Q: What surface does this minibinder cover on its target, a DUF4440 domain-containing protein from Alphaproteobacteria?

Target: MDDDRVWSFEESLWTADAEHYRESIDDECLMVLPTPPFVMSGAQAIEAVASTPRWSSVELTERQVARPQEGLIVVAYRARAEKDGESYEAHCTSTYRWLAHEVWRVVQHQQTPPLTSTVG

Starting binder: SEYEKLSEEEKRMYRFAALQLNALAEYLGLPAPFDKNGKVLKKGASKAEFEKIAAAYEEIMERGGPQFFPNKAQREKIYSAAVEDWLAAQ

Computed backbone of the complex, before any changes:
């Protein structure tokens, strides 16, 4: 998966529908999020997404891609997302593993919002 | 109960909020206020313990954005419903 596809895929995890999210998340995925329950399995994240509106937009900046071995991609970036006129910002990571031809799934995701909440 | 007044989609959000409050209770070393299905545990947390859990929830959610809720207003509605039901069951 080339870098352009990596960033399109990462963006889609924020904005695309719940069915896309379910197809993109690995059964063994772990996530760390800044709100309870803080640590979520892929199954818990899929269920949570199924009952919530997706982000209407996201901007990914400070983007970096690492390929530490074949079949493994690590991304780091800054997200600025919007939903229903409310904004959210975090520095994030995701890790993808290769499963089959043109099939990659998320095995790790983490969001770290800024320590200050003022005009972020 | 406030739960019974919610739409089906709002009921799912309520059960998620109950899970969040239970996770905070565990983080704080306090008894869970709800069961695994989001029903109030009548003899789970004390009122003083629940107040600590609720205060932590309010602080964290104020900083965390809308996340798994449509917006702040919906989150506050759902959270208030869960708090009200917990208080009513004591």
């Amino acid at each position: 998966m080339d870098d352009d596809r990596v960033w399109s895929f990462e963006e889609s995890l924020w904005t695309a529908d719940a069915e896309h999210y379910r197809e993109s998340i690995d059964d063994e995925c772990l996530m760390v999020l800044p709100t309870p329950p803080f640590v979520m399995s892929g199954a818990q994240a899929i269920e949570a997404v199924a009952s919530t509106p997706r982000w209407s937009s996201v901007e990914l900046t400070e983007r970096q891609v690492a390929r530490p071995q074949e079949g493994l991609i690590v991304v780091a970036y800054r997200a600025r997302a919007e939903k229903d006129g409310e904004s959210y910002e975090a520095h994030c990571t995701s890790t993808y593993r290769w499963l089959a031809h043109e099939v990659w799934r998320v095995v790790q995701h983490q969001q770290t919002p800024p320590l200050t909440s003022t005009v972020g | 109960s406030e739960y019974e007044k919610l739409s089906e989609e709002e009921k799912r959000m309520y059960r998620f909020a109950a899970l969040q409050l239970n996770a905070l209770a565990e983080y704080l070393g306090l008894p869970a206020p709800f069961d695994k299905n989001g029903k109030v545990l009548k003899k789970g947390a004390s009122k003083a313990e629940f107040e600590k859990i609720a205060a932590a929830y309010e602080e964290i959610m104020e900083r965390g954005g809308p996340q798994f809720f449509p917006n702040k207003a919906q989150r506050e509605k759902i959270y208030s419903a869960a708090v009200e039901d917990w208080l009513a069951a004591q």

A: It covers a proline-rich loop from Leu33 to Phe38, a patch around Met40 and Ala48, the stretch from Ser51 to Trp55, and residues from Lys83 to Tyr88. All structures and effects here are computed predictions, and real binding may differ.

Q: The binder is our first template. What about glycine in place of its Ser1, tyrosine for Gly64 and alanine for Lys72?

A: They are predicted to destabilize the complex. Tyr64 reaches target Pro34 and Thr35, but Ala72 loses lysine's backbone hydrogen bond and packing with target Glu86, and the binder shifts. Position 1 stays unengaged.

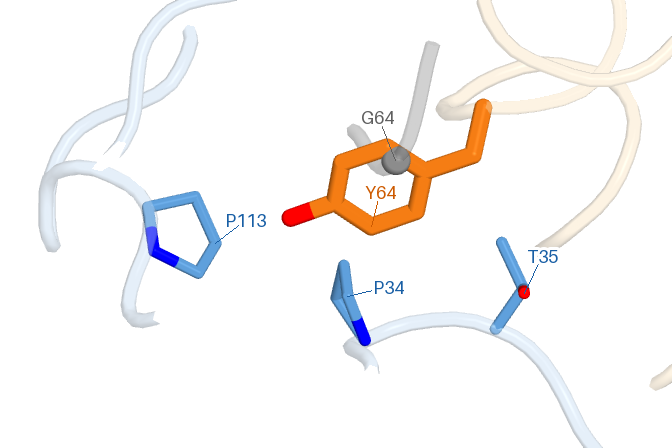
Tyrosine (orange) replaces Gly64 (gray) near target Pro34, Thr35 and Pro113 (blue). In every panel, a dashed line is a polar contact in that particular model; a bond that most other predictions lack is treated as absent in the text.

Q: Phenylalanine in place of Gln20, with valine for Pro70?

A: Strong destabilization is predicted, with no reliable placement of the binder. Gln20, in the first helix, hydrogen-bonds to the backbone of target Pro36, which phenylalanine's side chain cannot do. Pro70 had rested on target Pro53.

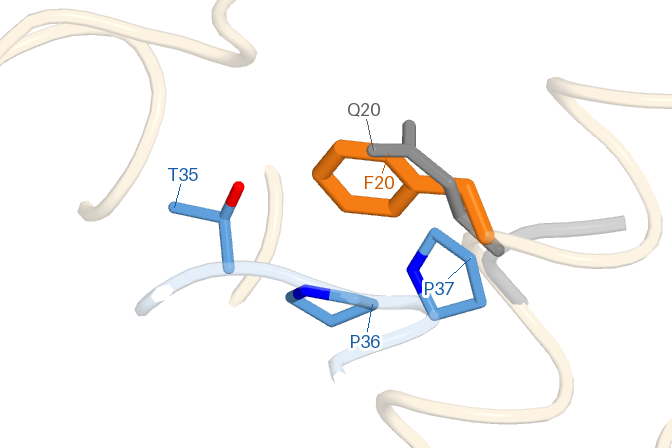
Phenylalanine replaces Gln20 near target Thr35, Pro36 and Pro37.

Q: Serine in place of Glu9, and valine for Gln20?

A: This too is predicted to destabilize the complex greatly, leaving the pose uncertain. Glu9 only grazed target Ser51, so losing glutamine's hydrogen bond seems the likelier cause.

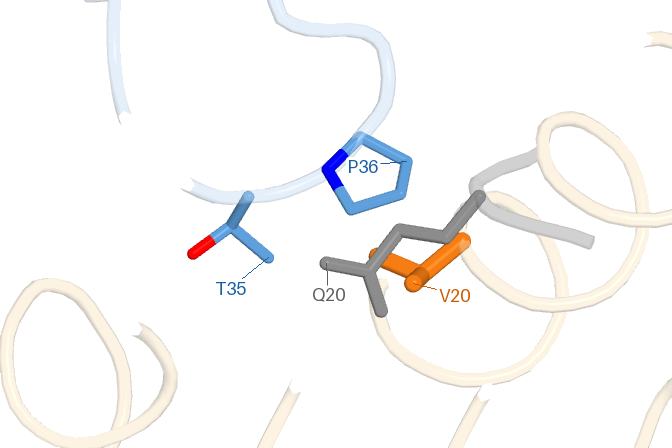
Valine replaces Gln20 beside target Thr35 and Pro36.

Q: Leucine in place of Phe68, with alanine for Pro70?

A: The complex is predicted to lose stability. Phe68, in the second helix, spans target Leu33, Met40 and Ala48; the smaller leucine reaches only Leu33. The binder shifts, moving position 70 from target Pro53 to Trp55 and Lys83.

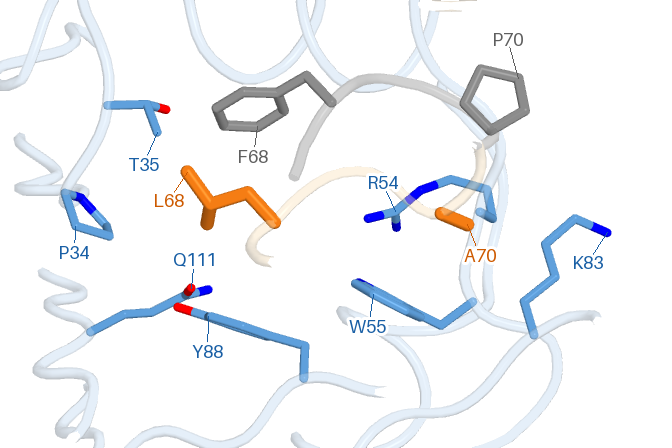
Leucine replaces Phe68 and alanine Pro70, with the old binder overlaid on the new pose, near target Pro34, Trp55 and Lys83.

Q: Asparagine in place of Arg63, and tyrosine for Phe68?

A: The prediction is severe destabilization, without a dependable pose. Arg63 hardly met the target, while tyrosine's hydroxyl may suit Phe68's greasy patch poorly.

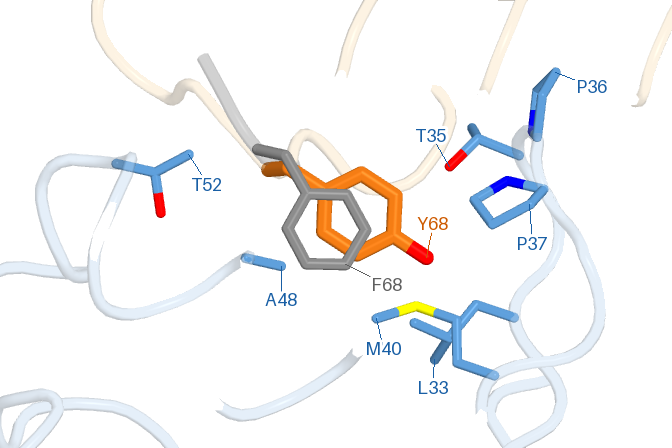
Tyrosine replaces Phe68 near target Leu33, Met40 and Ala48.

Q: Valine in place of Leu19, tryptophan for Phe68 and glutamate for Gln74?

A: Together they are predicted to stabilize the complex, and they enter the template. Trp68 keeps target Leu33, Met40 and Ala48, perhaps covering them better with its broader ring. Val19 lets go of target Pro37, and Glu74 skims Pro53. Credit cannot be divided among them.

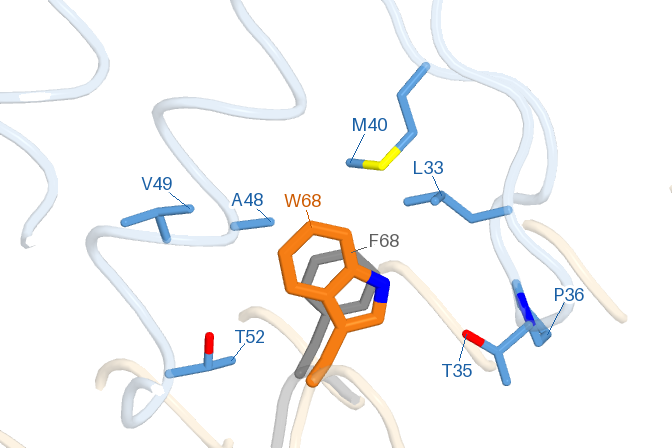
Tryptophan replaces Phe68 near target Leu33, Met40 and Ala48.

Q: Serine in place of both Met61 and Trp68?

A: A less stable complex is predicted. Ser61 loses target Thr35, and Ser68 leaves the hydrophobic patch, just brushing target Thr52. Small polar groups apparently cannot replace that packing.

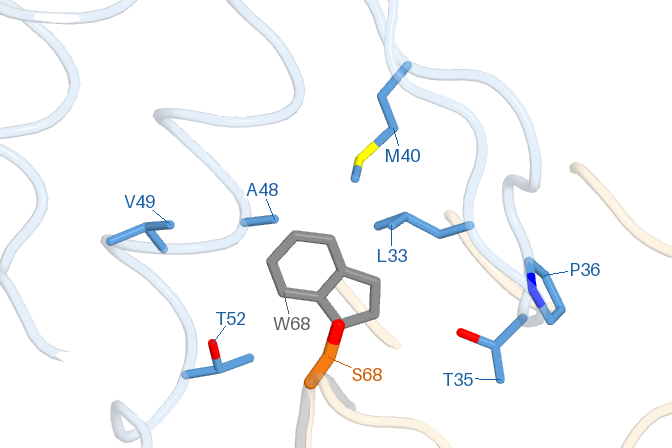
Serine replaces Trp68 near target Leu33, Met40 and Thr52.

Q: Leucine in place of Phe16, arginine for Pro66 and alanine for Phe69?

A: These are predicted to destabilize the complex. Both phenylalanines lay against target Thr52, and their smaller replacements largely give it up. Arg66's new hydrogen bond to the backbone of target Ser87 seemingly cannot compensate.

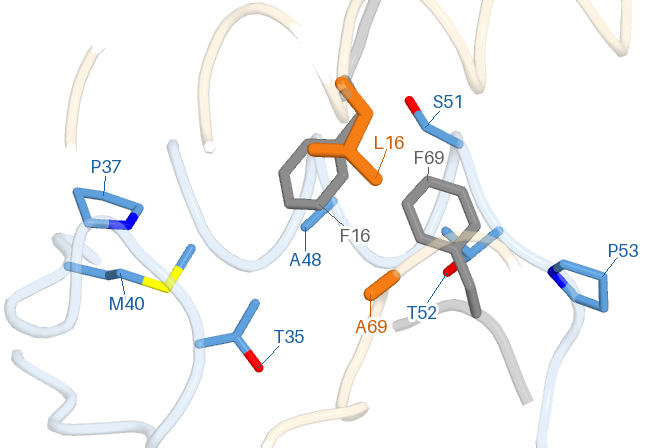
Leucine replaces Phe16 and alanine Phe69 around target Ala48, Ser51 and Thr52.

Q: Lysine in place of Ile60, phenylalanine for Asn71 and arginine for Glu74?

A: Predicted stability drops steeply, and no clear pose emerges. Ile60 nestled against target Thr35, Pro36 and Phe38, probably a poor home for a charge. The other two were peripheral.

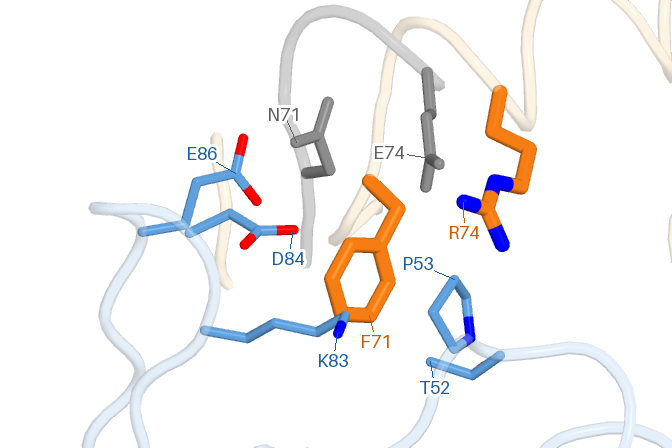
Phenylalanine replaces Asn71 and arginine Glu74 near target Pro53, Asp84 and Glu86.

Q: Glutamine in place of Phe16, and methionine for Gln67?

A: They are predicted to destabilize the complex badly, leaving its arrangement unresolved. Phe16's ring over target Ala48, Ser51 and Thr52 is gone, and methionine is ill suited to Gln67's hydrogen bond with target Tyr88.

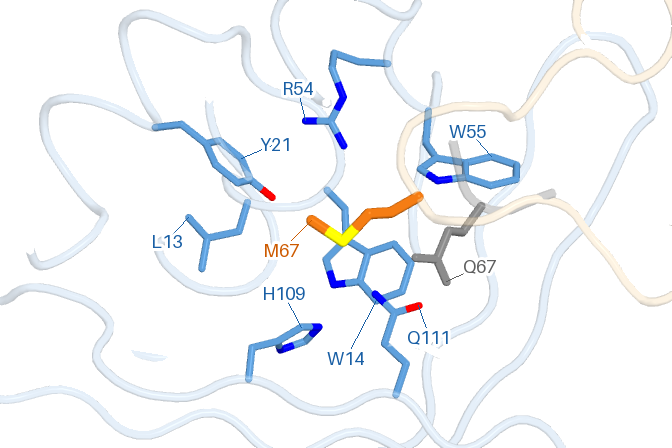
Methionine replaces Gln67, shown with target Arg54, Trp55 and Gln111.

Q: Valine in place of Gln20, with threonine for Leu24?

A: Destabilization is predicted. Both shorter side chains only graze target Pro36. The hydrogen bond disappears, as does leucine's contact with target Phe38, although binder Tyr27 now meets that ring.

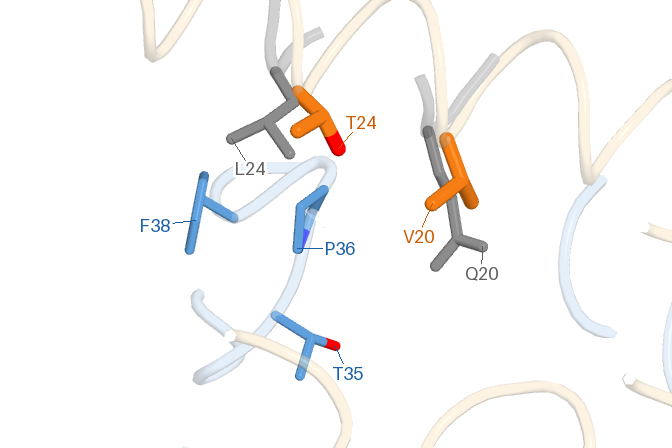
Valine replaces Gln20 and threonine Leu24 beside target Pro36 and Phe38.

Q: Isoleucine in place of Gln20, and leucine for Gln67?

A: The complex is predicted to be far less stable, with no trustworthy pose. Hydrocarbon side chains cannot supply the hydrogen bonds to target Pro36 and Tyr88.

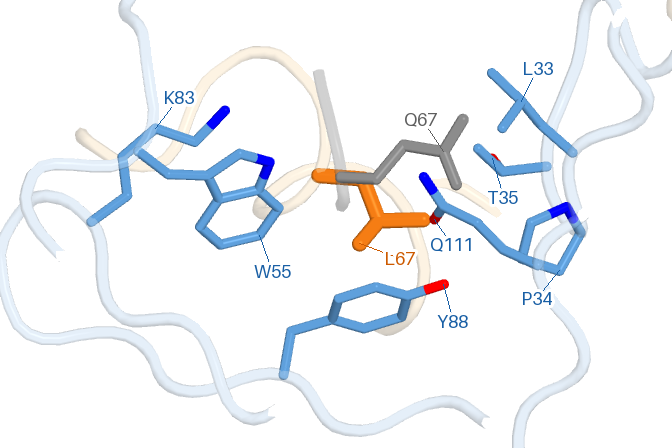
Leucine replaces Gln67 near target Pro34, Thr35 and Tyr88.

Q: Methionine in place of Arg12, with leucine for Phe69?

A: These are predicted to destabilize it sharply. Met12 still meets target Ser51 and Leu69 still meets Thr52, so the contacts offer no explanation.

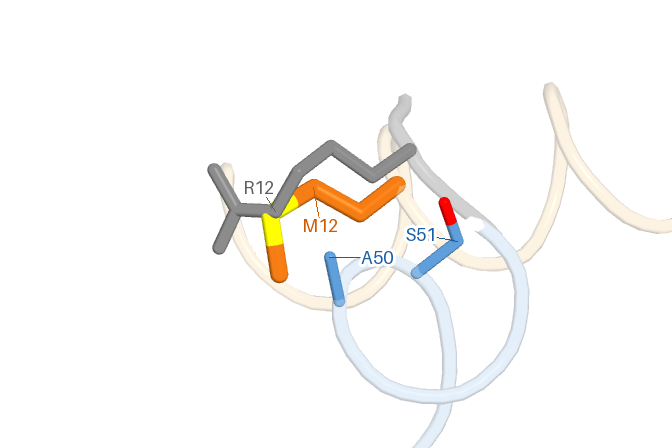
Methionine replaces Arg12 beside target Ala50 and Ser51.

Q: Serine in place of Pro66, again with leucine for Phe69?

A: Predicted stability is essentially unchanged, and the template stays. Position 66 trades a glancing contact with target Trp55 for one with Thr35, and Leu69 skims Thr52. Leucine seems tolerable here, which casts suspicion on Met12 in the previous round.

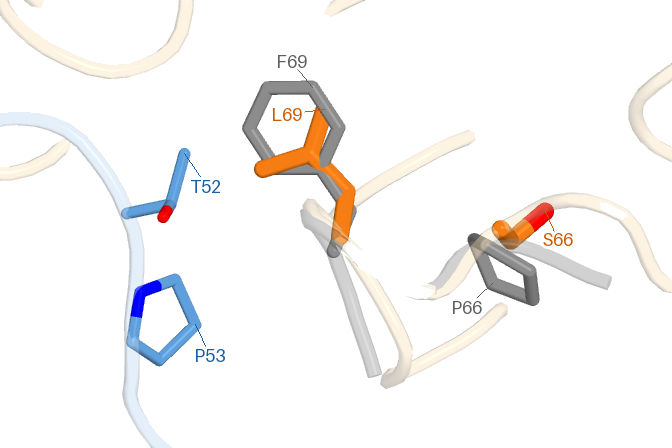
Serine replaces Pro66 and leucine Phe69, shown with target Thr52 and Pro53.

Q: Phenylalanine in place of Arg12, and aspartate for Gln67?

A: A large destabilization is predicted. Phe12 spreads over target Glu47, Ala48 and Ser51, but removes a positive charge. The shorter Asp67 loses target Tyr88, making a backbone hydrogen bond with Lys83 instead. Both binder Phe16 and Phe69 leave target Thr52.

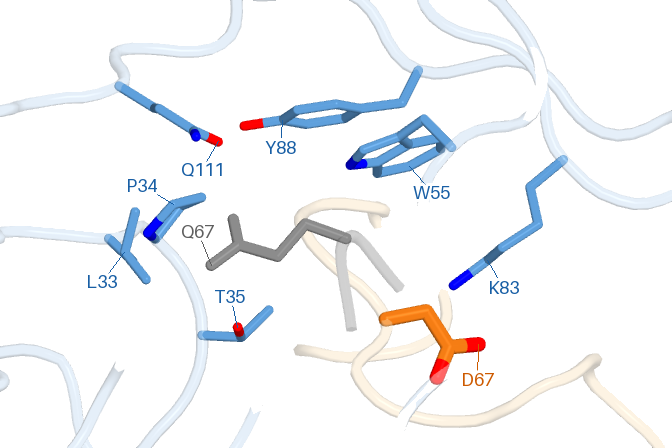
Aspartate replaces Gln67 near target Lys83 and Tyr88.

Q: Isoleucine in place of Gln67, with tryptophan for Pro70?

A: The pair is predicted to destabilize the complex heavily. Ile67 loses target Tyr88, while bulky Trp70 leaves target Trp55 and Lys83 for Thr52. The binder shifts, and its Trp68 loses target Met40.

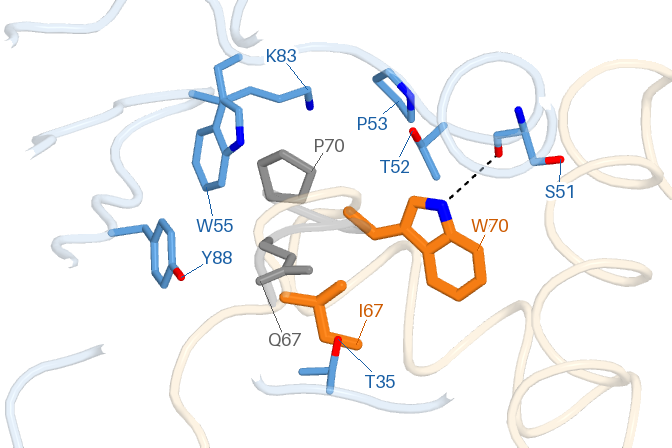
Isoleucine replaces Gln67 and tryptophan Pro70 near target Thr52, Trp55 and Tyr88.

Q: Lysine in place of Arg12, and phenylalanine for Tyr79?

A: Stabilization is predicted, so both join the template. Lys12 keeps the charge and the contact with target Ser51; position 79, in the third helix, has no lasting target contact. The contacts don't explain the gain, especially as binder Gln67 loses its hydrogen bond to target Tyr88.

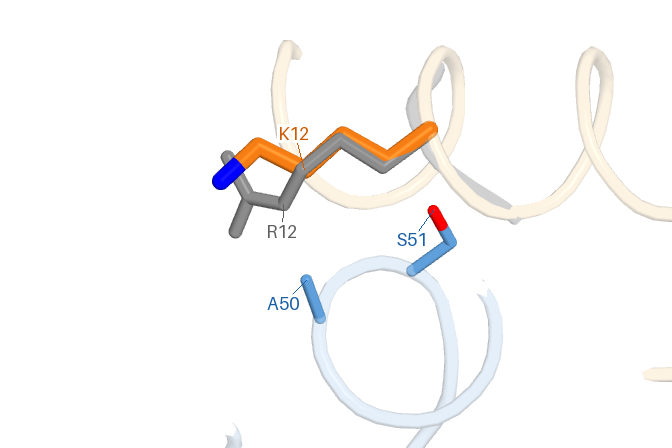
Lysine replaces Arg12 beside target Ala50 and Ser51.

Q: Arginine back in place of Lys12, with alanine for Gly64?

A: This is predicted to stabilize the complex further, and both are kept. Arg12 still rests on target Ser51. Ala64 packs against target Pro34 and may steady its own helix, while binder Trp68 gains target Val49. Alanine is the plausible contributor, though it is never tried alone.

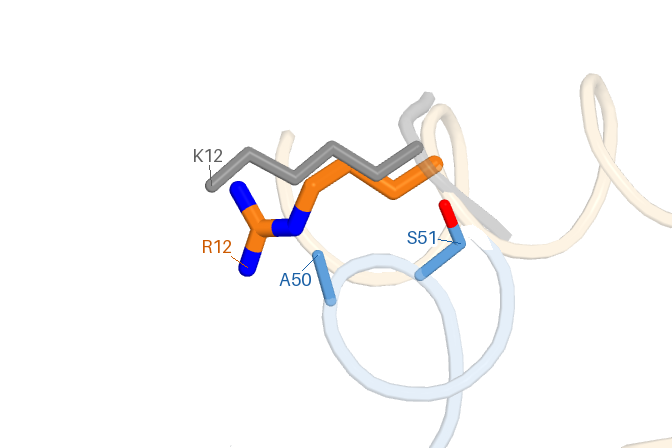
Arginine replaces Lys12 beside target Ala50 and Ser51.

Q: Which design is best overall?

A: The template from that round, with Val19, Ala64, Trp68, Glu74 and Phe79. Its complex is confidently modelled and predicted to be much more stable than the starting one.

Final binder: SEYEKLSEEEKRMYRFAAVQLNALAEYLGLPAPFDKNGKVLKKGASKAEFEKIAAAYEEIMERAGPQWFPNKAEREKIFSAAVEDWLAAQ

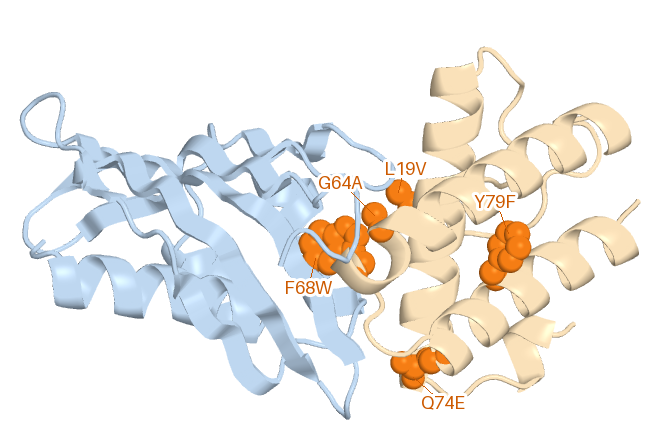
The final complex, with the target pale blue, the binder pale orange and side chains that differ from the start as orange spheres.

Q: What does this target want from a binder?

A: The predictions favor aromatic cover of its hydrophobic patch: binder Trp68 on target Leu33, Met40, Ala48, Val49 and Thr52, with binder Phe16 alongside. They favor nonpolar Leu24, Ile60, Met61 and a small Ala64 against the target's proline-rich loop, and Pro70 against target Pro53, Trp55 and Lys83.

Two binder glutamines supply hydrogen bonds: Gln20 to the backbone of target Pro36, and Gln67, in the final design, to target Thr35 while lying against Tyr88. Position 12 appears to prefer a positive charge.

Most mutations come in groups, so individual effects are inferred. Still, the predictions argue against replacing either glutamine, shrinking Phe16 or Trp68, putting tyrosine at 68 or placing a charge at 60.